Designing an antibody Fv against a DUF6514 family protein

Target, a DUF6514 family protein from uncultured Oscillibacter sp.: MSGNDAHSSGHTYQYELYQMASAGSSSPYGILGRERLGGAWATVAVIAAFSDNREAVMRLAEKCTDLQLSPGQLLDVVSDFIAQESMDAPSRRKRGTQ

Starting Fv, numbered sequentially along each chain: VH: EVQLQQSGAELVKPGASVKLSCKASGYTFKNSIIHWVKQRPGRGLEWIGRIHPGFGLTKYNEKFKSKATLTVDKPSSTAYMQLSSLTSEDSAVYYCAREPLFGDYALDYWGQGTTLTVSS VL: QAVVTQESALTTSPGETVTLTCRSSTGAVTTSNYANWVQEKPDHLFTGLIGGTSNRLPGVPARFSGSLIGNKAALTITGAQTEDEAIYFCALRINREWVFGGGTKLTVL

Computed backbone of the complex, before any changes:
């Protein structure tokens, strides 16, 4: 044991895919962030419904966890992801419609 | 100790491209953002953009979006900025600066700058 | 397009307290702008002093402090020293991008 909490083995923050139960939008996936406080995990950040790409959001959440991203910086990361996702996806959505 | 070592001065012709480098040491490269900044005499500092080595994400100032391309090579802990279609307006000193992912939005360490001269 | 404005130049003397300011064209500067202060010394030597409005960065002397004063970000040097003669840039986070001021040339006589 590292002398602290088993939940503290390398992680103070955890991020995971988030989808509200009532969300029916075309971009239903978001990210939820938790912080380990006193042996429990508390939700400290939520950015809802920003992407239609479940796998990409899951990978982003995994990277946020692996990097131990501060919750205060999550909004910038998601903003940059949204901007880059639009650039990476325009040919998927618009190619052939011209 | 944290260091950002930038590549040497460049003298290039209009219309060419150039790739500037910023080698990081003294910290875990993927745990920080690298920002690029342009300095011209009398013009102050202009933010060009940022790259997140750990996420592979970039953000550009709209002014530089068609001019600059930011990349990283994680194994060598090196950030790159390519500038294309060079003109005399691109003559400047270019800096890389670090922002830790765990900080309060701090540009804490700066490279020594790379002087780019675009001359006909 | 956001403009960040600083005093062009200030003169002080060793031992004096001097305050540099940083104003935004978009409105009052708040903690959500995460004001940074960066020092430039000769030969393009840039050093971060303050991040997140008031957080002194590691190794920065205690005479440097950051704050909000009125609608502006401020850098205060309490007991200026001759080696503080430099150009000081502020940077504000606006629309998730950094916008730099024009820099203040501080002369210490």
């Amino acid at each position: 044991m590292s002398g602290n909490d088993a939940h503290s083995s390398g992680h103070t923050y955890q991020y995971e895919l988030y989808q509200m139960a009532s969300a029916g939008s075309s971009s239903p996936y978001g990210i939820l962030g938790r912080e380990r406080l006193g042996g429990a995990w508390a939700t400290v950040a939520v950015i809802a419904a920003f992407s239609d790409n479940r796998e990409a959001v899951m990978r982003l959440a995994e990277k946020c966890t692996d990097l131990q991203l501060s919750p205060g910086q999550l909004l910038d990361v998601v903003s940059d992801f949204i901007a880059q996702e639009s650039m990476d996806a325009p040919s998927r959505r618009k190619r052939g419609t011209q | 100790e944290v260091q950002l070592q930038q590549s040497g001065a460049e003298l290039v012709k209009p219309g060419a491209s150039v790739k500037l480098s910023c080698k990081a040491s003294g910290y875990t490269f993927k745990n920080s953002i690298i920002h690029w900044v342009k300095q011209r005499p009398g013009r102050g500092l202009e933010w060009i953009g940022r790259i997140h080595p750990g996420f592979g994400l970039t953000k550009y100032n709209e002014k530089f979006k068609s001019k600059a391309t930011l990349t990283v090579d994680k194994p060598s802990s090196t950030a790159y900025m390519q500038l294309s279609s060079l003109t005399s307006e691109d003559s400047a000193v270019y800096y890389c600066a670090r922002e830790p992912l765990f900080g309060d939005y701090a540009l804490d360490y700066w490279g020594q700058g790379t002087t780019l001269t675009v001359s006909s | 397009q956001a403009v960040v404005t600083q005093e062009s130049a200030l003169t002080t003397s060793p031992g004096e307290t001097v305050t540099l300011t940083c104003r935004s064209s978009t409105g009052a500067v708040t903690t959500s702008n995460y004001a940074n202060w960066v020092q430039e010394k000769p030969d393009h030597l840039f050093t971060g002093l303050i991040g997140g409005t008031s957080n002194r960065l590691p190794g920065v002397p205690a005479r440097f402090s950051g704050s909000l004063i009125g609608n502006k970000a401020a850098l205060t040097i309490t007991g200026a020293q001759t080696e503080d003669e430099a150009i000081y840039f502020c940077a504000l986070r606006i629309n998730r991008e950094w916008v730099f001021g024009g820099g203040t040339k501080l002369t210490v006589l």

All structures and binding effects here are model predictions, and experiments might show something different.

1. If the binder carries VH Tyr105→Phe in CDR-H3, does predicted binding get stronger? Result: Yes, and this design becomes the template. The tyrosine hydrogen-bonds to the target's Asp76 and Gly72 backbone, whereas phenylalanine keeps only the packing against target Gln73. VL Arg96 also trades its salt bridge to target Asp76 for contact with Ser79. These changes do not readily explain the gain.

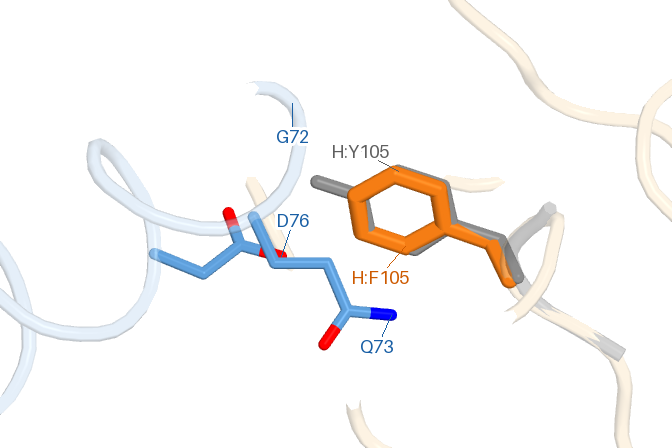
VH Tyr105→Phe beside target Gly72, Gln73 and Asp76, with the old side chain gray, the new one orange and target residues blue. Dashes in these pictures mark polar contacts in a single prediction; the description keeps to bonds found in a majority of the models.

2. Is the VL Arg96→Trp design, altered in CDR-L3, a stronger predicted binder than the template? Result: No, weaker, so arginine stays. Both side chains rest against target Asp76 and Ser79, but tryptophan lacks the positive charge that probably suits this acidic spot.

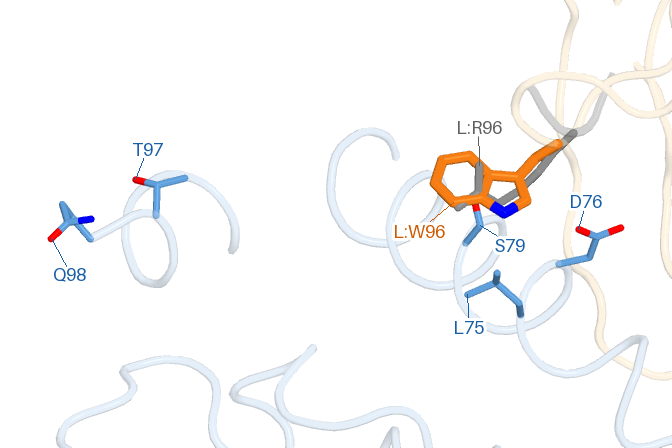
VL Arg96→Trp with target residues including Leu75, Asp76 and Ser79.

3. Would VH Lys30→Glu in CDR-H1 tighten or loosen the modelled grip? Result: Neither, likely, and the template stands. Lysine lies against target Leu67, while glutamate only grazes Leu67 and Lys63. VH Leu101 gains a backbone hydrogen bond to target Ser70 as VH Phe55 loses one to target Lys63, perhaps an even trade.

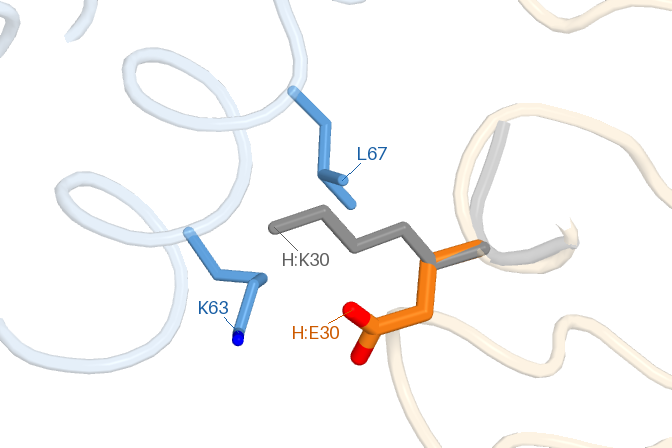
VH Lys30→Glu with target Lys63 and Leu67.

4. Does VL Arg93→Asp in CDR-L3 hurt predicted binding? Result: Yes, it hurts, and the substitution is dropped. A salt bridge to target Asp76 gives way to neighboring negative charges. Repulsion plausibly explains the loss, even though VL Arg96 regains its bridge to that aspartate.

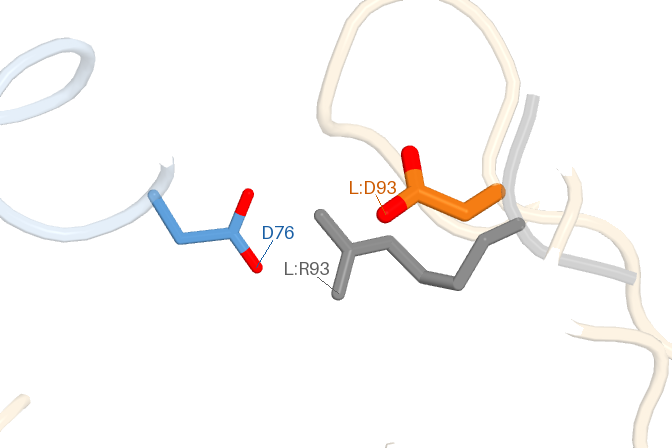
VL Arg93→Asp with target Asp76.

5. If the binder carries VL Arg93→Lys, is binding expected to strengthen? Result: Yes, and the template takes on lysine. The salt bridge to target Asp76 survives, and VL Arg96 leaves target Ser79 to bridge Asp76 too. VH Leu101 adds a backbone hydrogen bond with target Ser70. The smaller charged group may let its neighbors settle better.

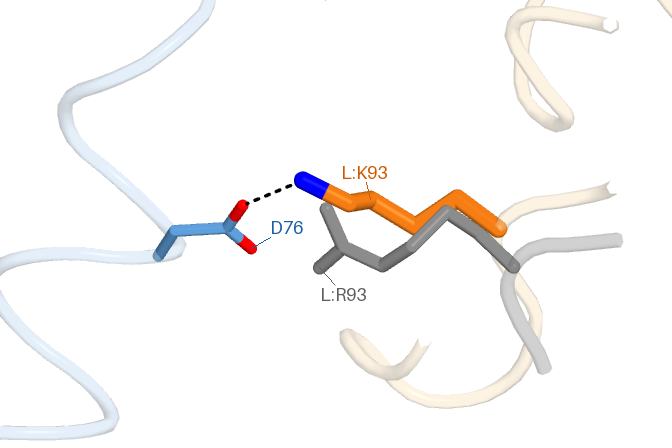
VL Arg93→Lys with target Asp76.

6. Is the VH Glu99→Ile design, altered in CDR-H3, a stronger predicted binder than the template? Result: Yes, stronger, and it is carried forward. Glutamate hydrogen-bonds to target Gln73, which isoleucine hardly reaches. The benefit may come through the surrounding loop: VH Leu101 and Gly103 gain backbone hydrogen bonds to target Gln73 and Ser70, respectively, and VH Phe102 meets target Tyr13. VL Arg96, however, loses its salt bridge.

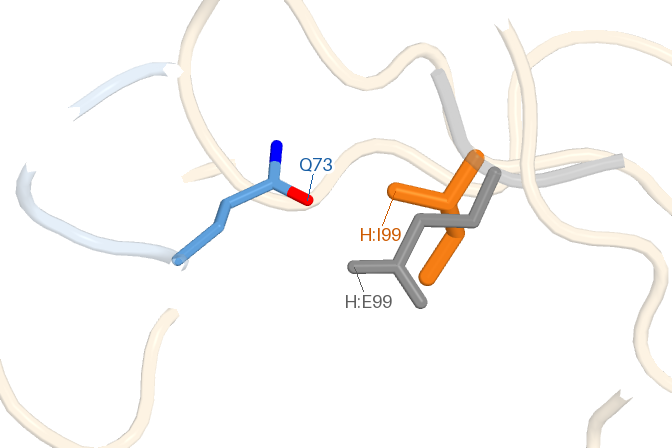
VH Glu99→Ile with target Gln73.

7. Would VH Gly56→Asp in CDR-H2 tighten or loosen the computed grip? Result: Probably neither, so the template is unchanged. Glycine only brushes target Gln84. Aspartate makes a backbone hydrogen bond there and a salt bridge to target Lys63, but the cost of shedding water may offset them.

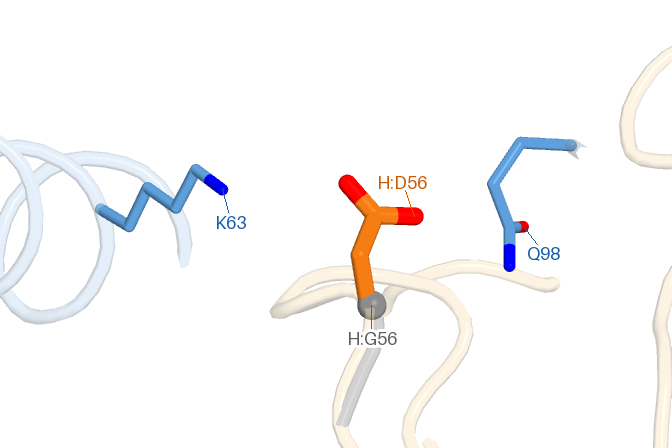
VH Gly56→Asp with target Lys63 and Gln98, the old binder overlaid on the new pose.

8. Does combining VH His52→Glu and Gly56→Asp in CDR-H2 with VH Pro100→Leu in CDR-H3 hurt predicted binding? Result: No, it helps, and all three enter the template. VH Glu52 replaces a hydrogen bond to target Asp80 with a seemingly unfavorable like charge, and VH Asp56 merely skims target Lys63 and Gln84. VH Leu100 keeps proline's backbone hydrogen bond to target Gln73, while VH Phe102 gains contact with target Gln68. Removing proline might relax the loop, but no single substitution can be credited.

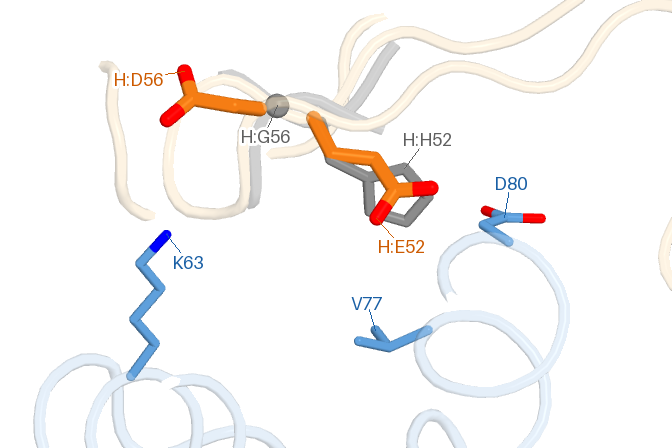
VH His52→Glu and Gly56→Asp with target Lys63, Val77 and Asp80.

9. If the binder carries VH Lys30→Phe, Gly54→His and Phe105→Leu, one in each VH CDR, does predicted binding get stronger? Result: No, it weakens greatly, and the template stays. In the template, VH Lys30 contacts target Leu67, VH Gly54 lightly touches target Lys63 and Leu67, and VH Phe105 covers target Gly72, Gln73 and Asp76. The new design cannot be placed reliably, so crowding or loss of the aromatic ring are only possible causes.

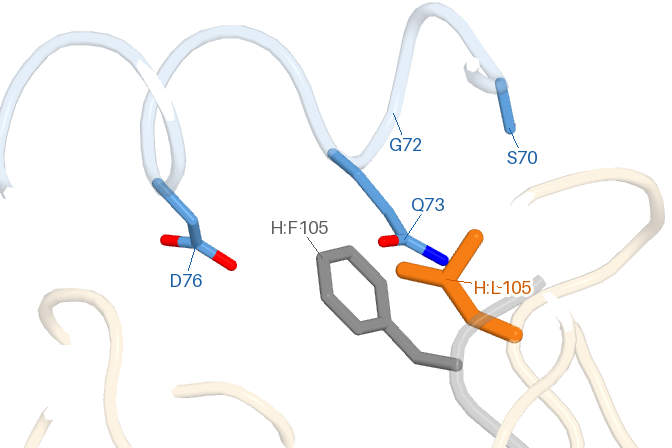
VH Phe105→Leu with target Ser70, Gly72, Gln73 and Asp76.

10. Is the VH Leu101→Ile design, altered in CDR-H3, a stronger predicted binder than the template? Result: No, weaker, so leucine remains. Isoleucine still meets target Leu67 but loses Leu69 and part of the hydrogen bonding to Ser70. VH Lys30, Phe55 and Phe102 also lose packing, despite new contacts for VH Asp56 and Leu57. Branching nearer the backbone probably fits this hydrophobic patch less well.

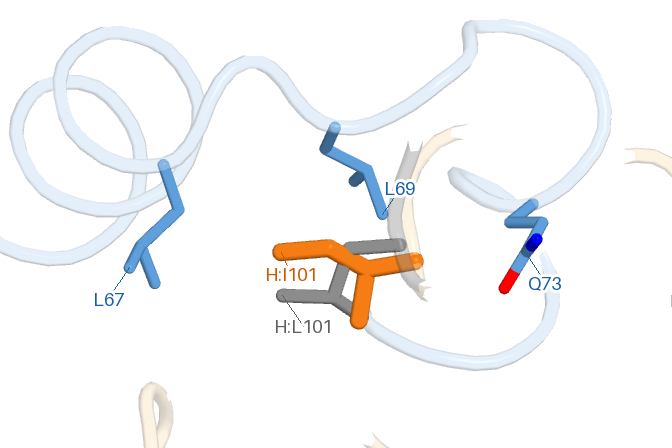
VH Leu101→Ile with target Leu67, Leu69 and Gln73.

11. Would VH Lys59→Tyr in CDR-H2, together with VH Phe105→His and VL Lys93→Arg, tighten or loosen the modelled grip? Result: Loosen it, and none is kept. VH Tyr59 leans on target Asp80, which lysine scarcely reaches. VH His105 hydrogen-bonds to the target's Gly72 backbone and keeps Gln73 but loses packing against Asp76. VL Arg93 retains its salt bridge, while VL Arg96 shifts from target Leu75 to Ser79. Undoing design 5 may contribute, but the effects are not separated.

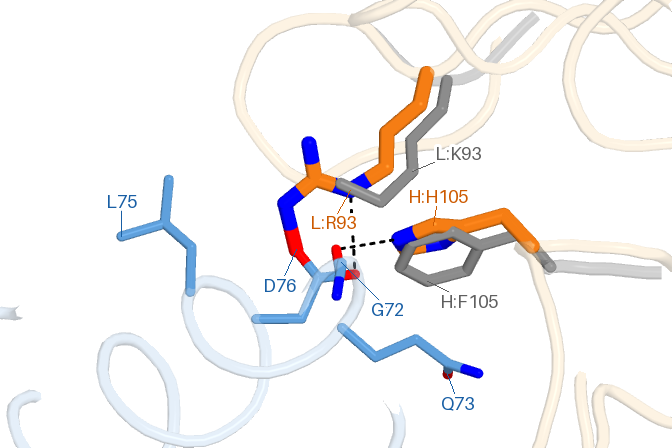
VH Phe105→His and VL Lys93→Arg with target Gly72, Gln73, Leu75 and Asp76.

12. Does combining VH Arg50→Ser and Phe55→Ile in CDR-H2 with VH Phe102→Leu in CDR-H3 hurt predicted binding? Result: Yes, severely, and the design is discarded. In the template, VH Arg50 forms salt bridges with target Asp76 and Asp80, VH Phe55 sits in the hydrophobic patch around target Leu67, and VH Phe102 meets target Thr12, Tyr13 and Gln68. Losing the charge and both rings probably removes too much, though no dependable complex emerges to show which matters most.

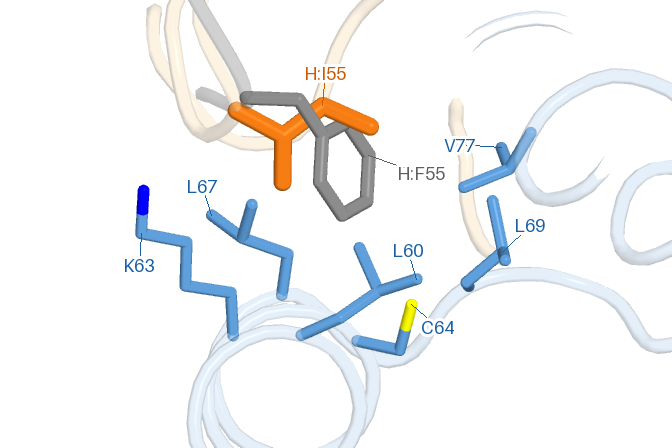
VH Phe55→Ile with target Leu60, Lys63, Cys64, Leu67, Leu69 and Val77.

13. If the binder carries VH Asp56→Pro and Leu57→Ala in CDR-H2 plus VH Ile99→Leu, is binding expected to strengthen? Result: No, it weakens sharply, and the template holds. VH Leu57 normally lies across target Asp80, Phe81 and Gln84, while the other two positions make only glancing contact. Alanine may leave a gap and proline may distort the loop, but the modelled arrangement is too uncertain to tell.

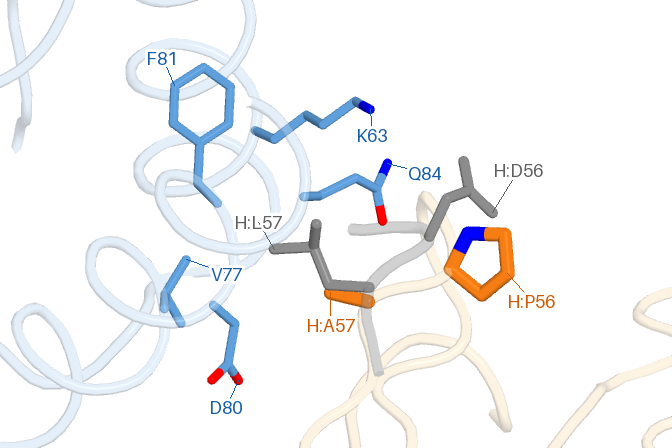
VH Leu57→Ala and Asp56→Pro overlaid on the earlier design's pose, with target Lys63, Val77, Asp80, Phe81 and Gln84.

14. Is the VH Gly103→Lys design, altered in CDR-H3, a stronger predicted binder than the template? Result: No, equivalent, and glycine stays. The backbone hydrogen bond to target Gln73 persists, while this position and VH Leu101 each lose one to target Ser70. The long side chain seems tolerated but finds no charged partner.

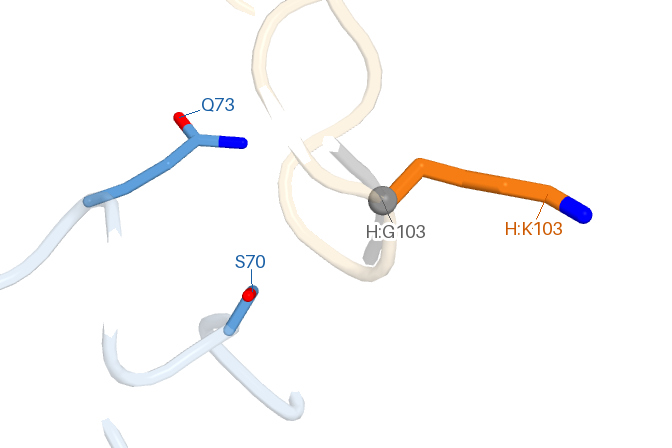
VH Gly103→Lys with target Ser70 and Gln73.

15. Would VH Phe105→Tyr tighten or loosen the computed grip? Result: Neither, likely, so phenylalanine is retained. Tyrosine stays against target Gln73 and swaps packing at Gly72 and Asp76 for a hydrogen bond to Asp76. Since design 1 favors phenylalanine, its advantage apparently depends on the surrounding sequence.

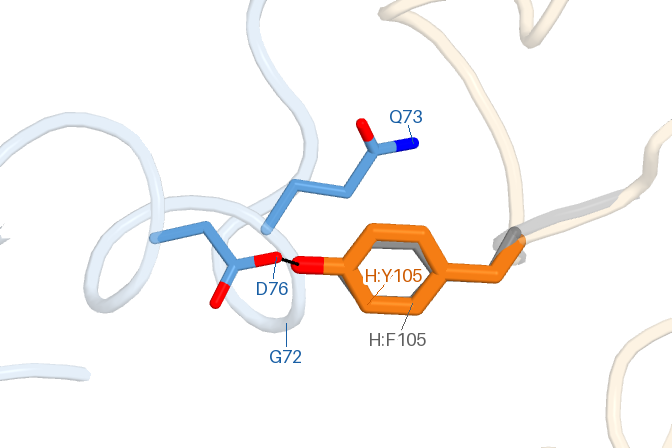
VH Phe105→Tyr with target Gly72, Gln73 and Asp76.

16. Does VH Phe55→His in CDR-H2 hurt predicted binding? Result: Yes, greatly, and the template is kept. Phenylalanine nestles among target Leu60, Lys63, Cys64, Leu67, Leu69 and Val77. With histidine, the binder has no reliable placement, suggesting that a smaller, polar ring suits this largely hydrophobic patch poorly.

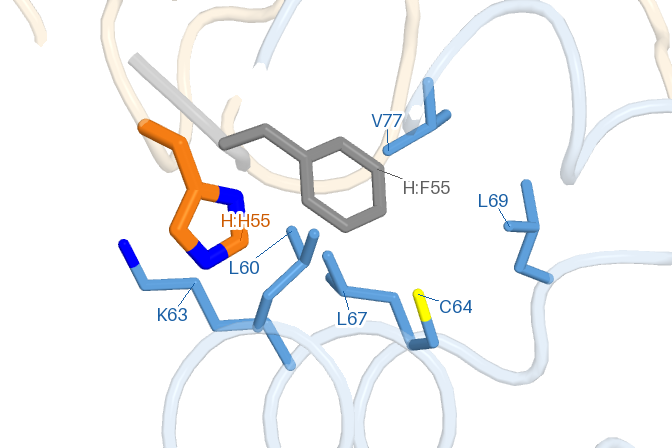
VH Phe55→His overlaid on the earlier design's pose, with target Leu60, Lys63, Cys64, Leu67, Leu69 and Val77.

17. If the binder carries VH Ile33→Leu in CDR-H1 with VH Arg50→Lys and Asp56→Pro, does predicted binding get stronger? Result: No, it becomes far weaker, and none is adopted. In the template, VH Ile33 just reaches target Gln73 and VH Asp56 skims target Lys63 and Gln84. Lysine may fail to span target Asp76 and Asp80 as arginine does, or proline may strain the loop. Without a trustworthy structure, the cause stays open.

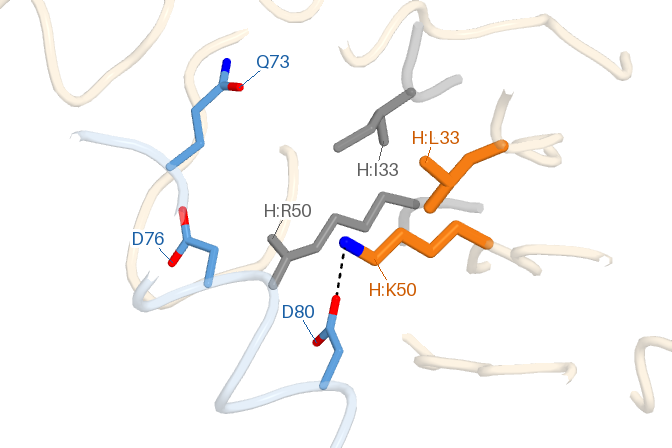
VH Arg50→Lys and Ile33→Leu with target Gln73, Asp76 and Asp80.

Design 8 is the best overall, with a confidently modelled interface and far better predicted binding than the start. It carries VH His52→Glu, Gly56→Asp, Glu99→Ile, Pro100→Leu and Tyr105→Phe, plus VL Arg93→Lys.

Its sequence: VH: EVQLQQSGAELVKPGASVKLSCKASGYTFKNSIIHWVKQRPGRGLEWIGRIEPGFDLTKYNEKFKSKATLTVDKPSSTAYMQLSSLTSEDSAVYYCARILLFGDFALDYWGQGTTLTVSS VL: QAVVTQESALTTSPGETVTLTCRSSTGAVTTSNYANWVQEKPDHLFTGLIGGTSNRLPGVPARFSGSLIGNKAALTITGAQTEDEAIYFCALKINREWVFGGGTKLTVL

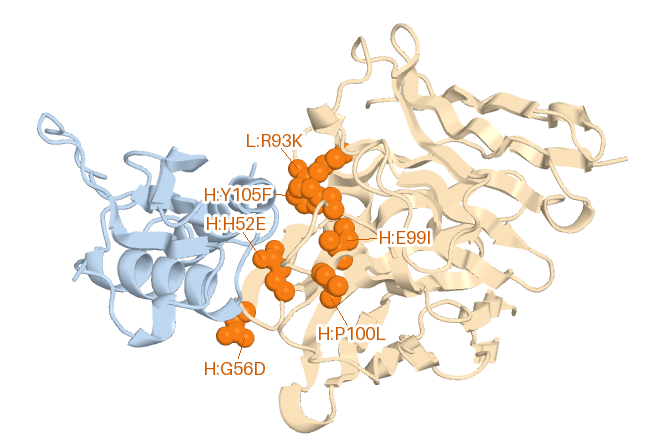
The final complex, with the target pale blue, the binder pale orange and side chains that differ from the start as orange spheres.

The predictions favor hydrophobic side chains on the patch around target Leu67 and Leu69, particularly phenylalanine at VH 55 and leucine at VH 101. VH Leu57 and Phe102 extend the packing, though neither is tested alone. Target Asp76 and Asp80 call for positive partners: VH Arg50, VL Arg96, and lysine in preference to arginine at VL 93. VH Glu52 is an unexplained exception, accepted only in combination.

The CDR-H3 backbone holds target Ser70 and Gln73, apparently helped by isoleucine at VH 99, and either phenylalanine or tyrosine serves at VH 105 in the final template. For predicted binding, avoid histidine at VH 55, isoleucine at VH 101, a negative charge at VL 93 and tryptophan at VL 96. Be wary of replacing VH Arg50 or putting proline at VH 56, both seen only in combinations that fare far worse.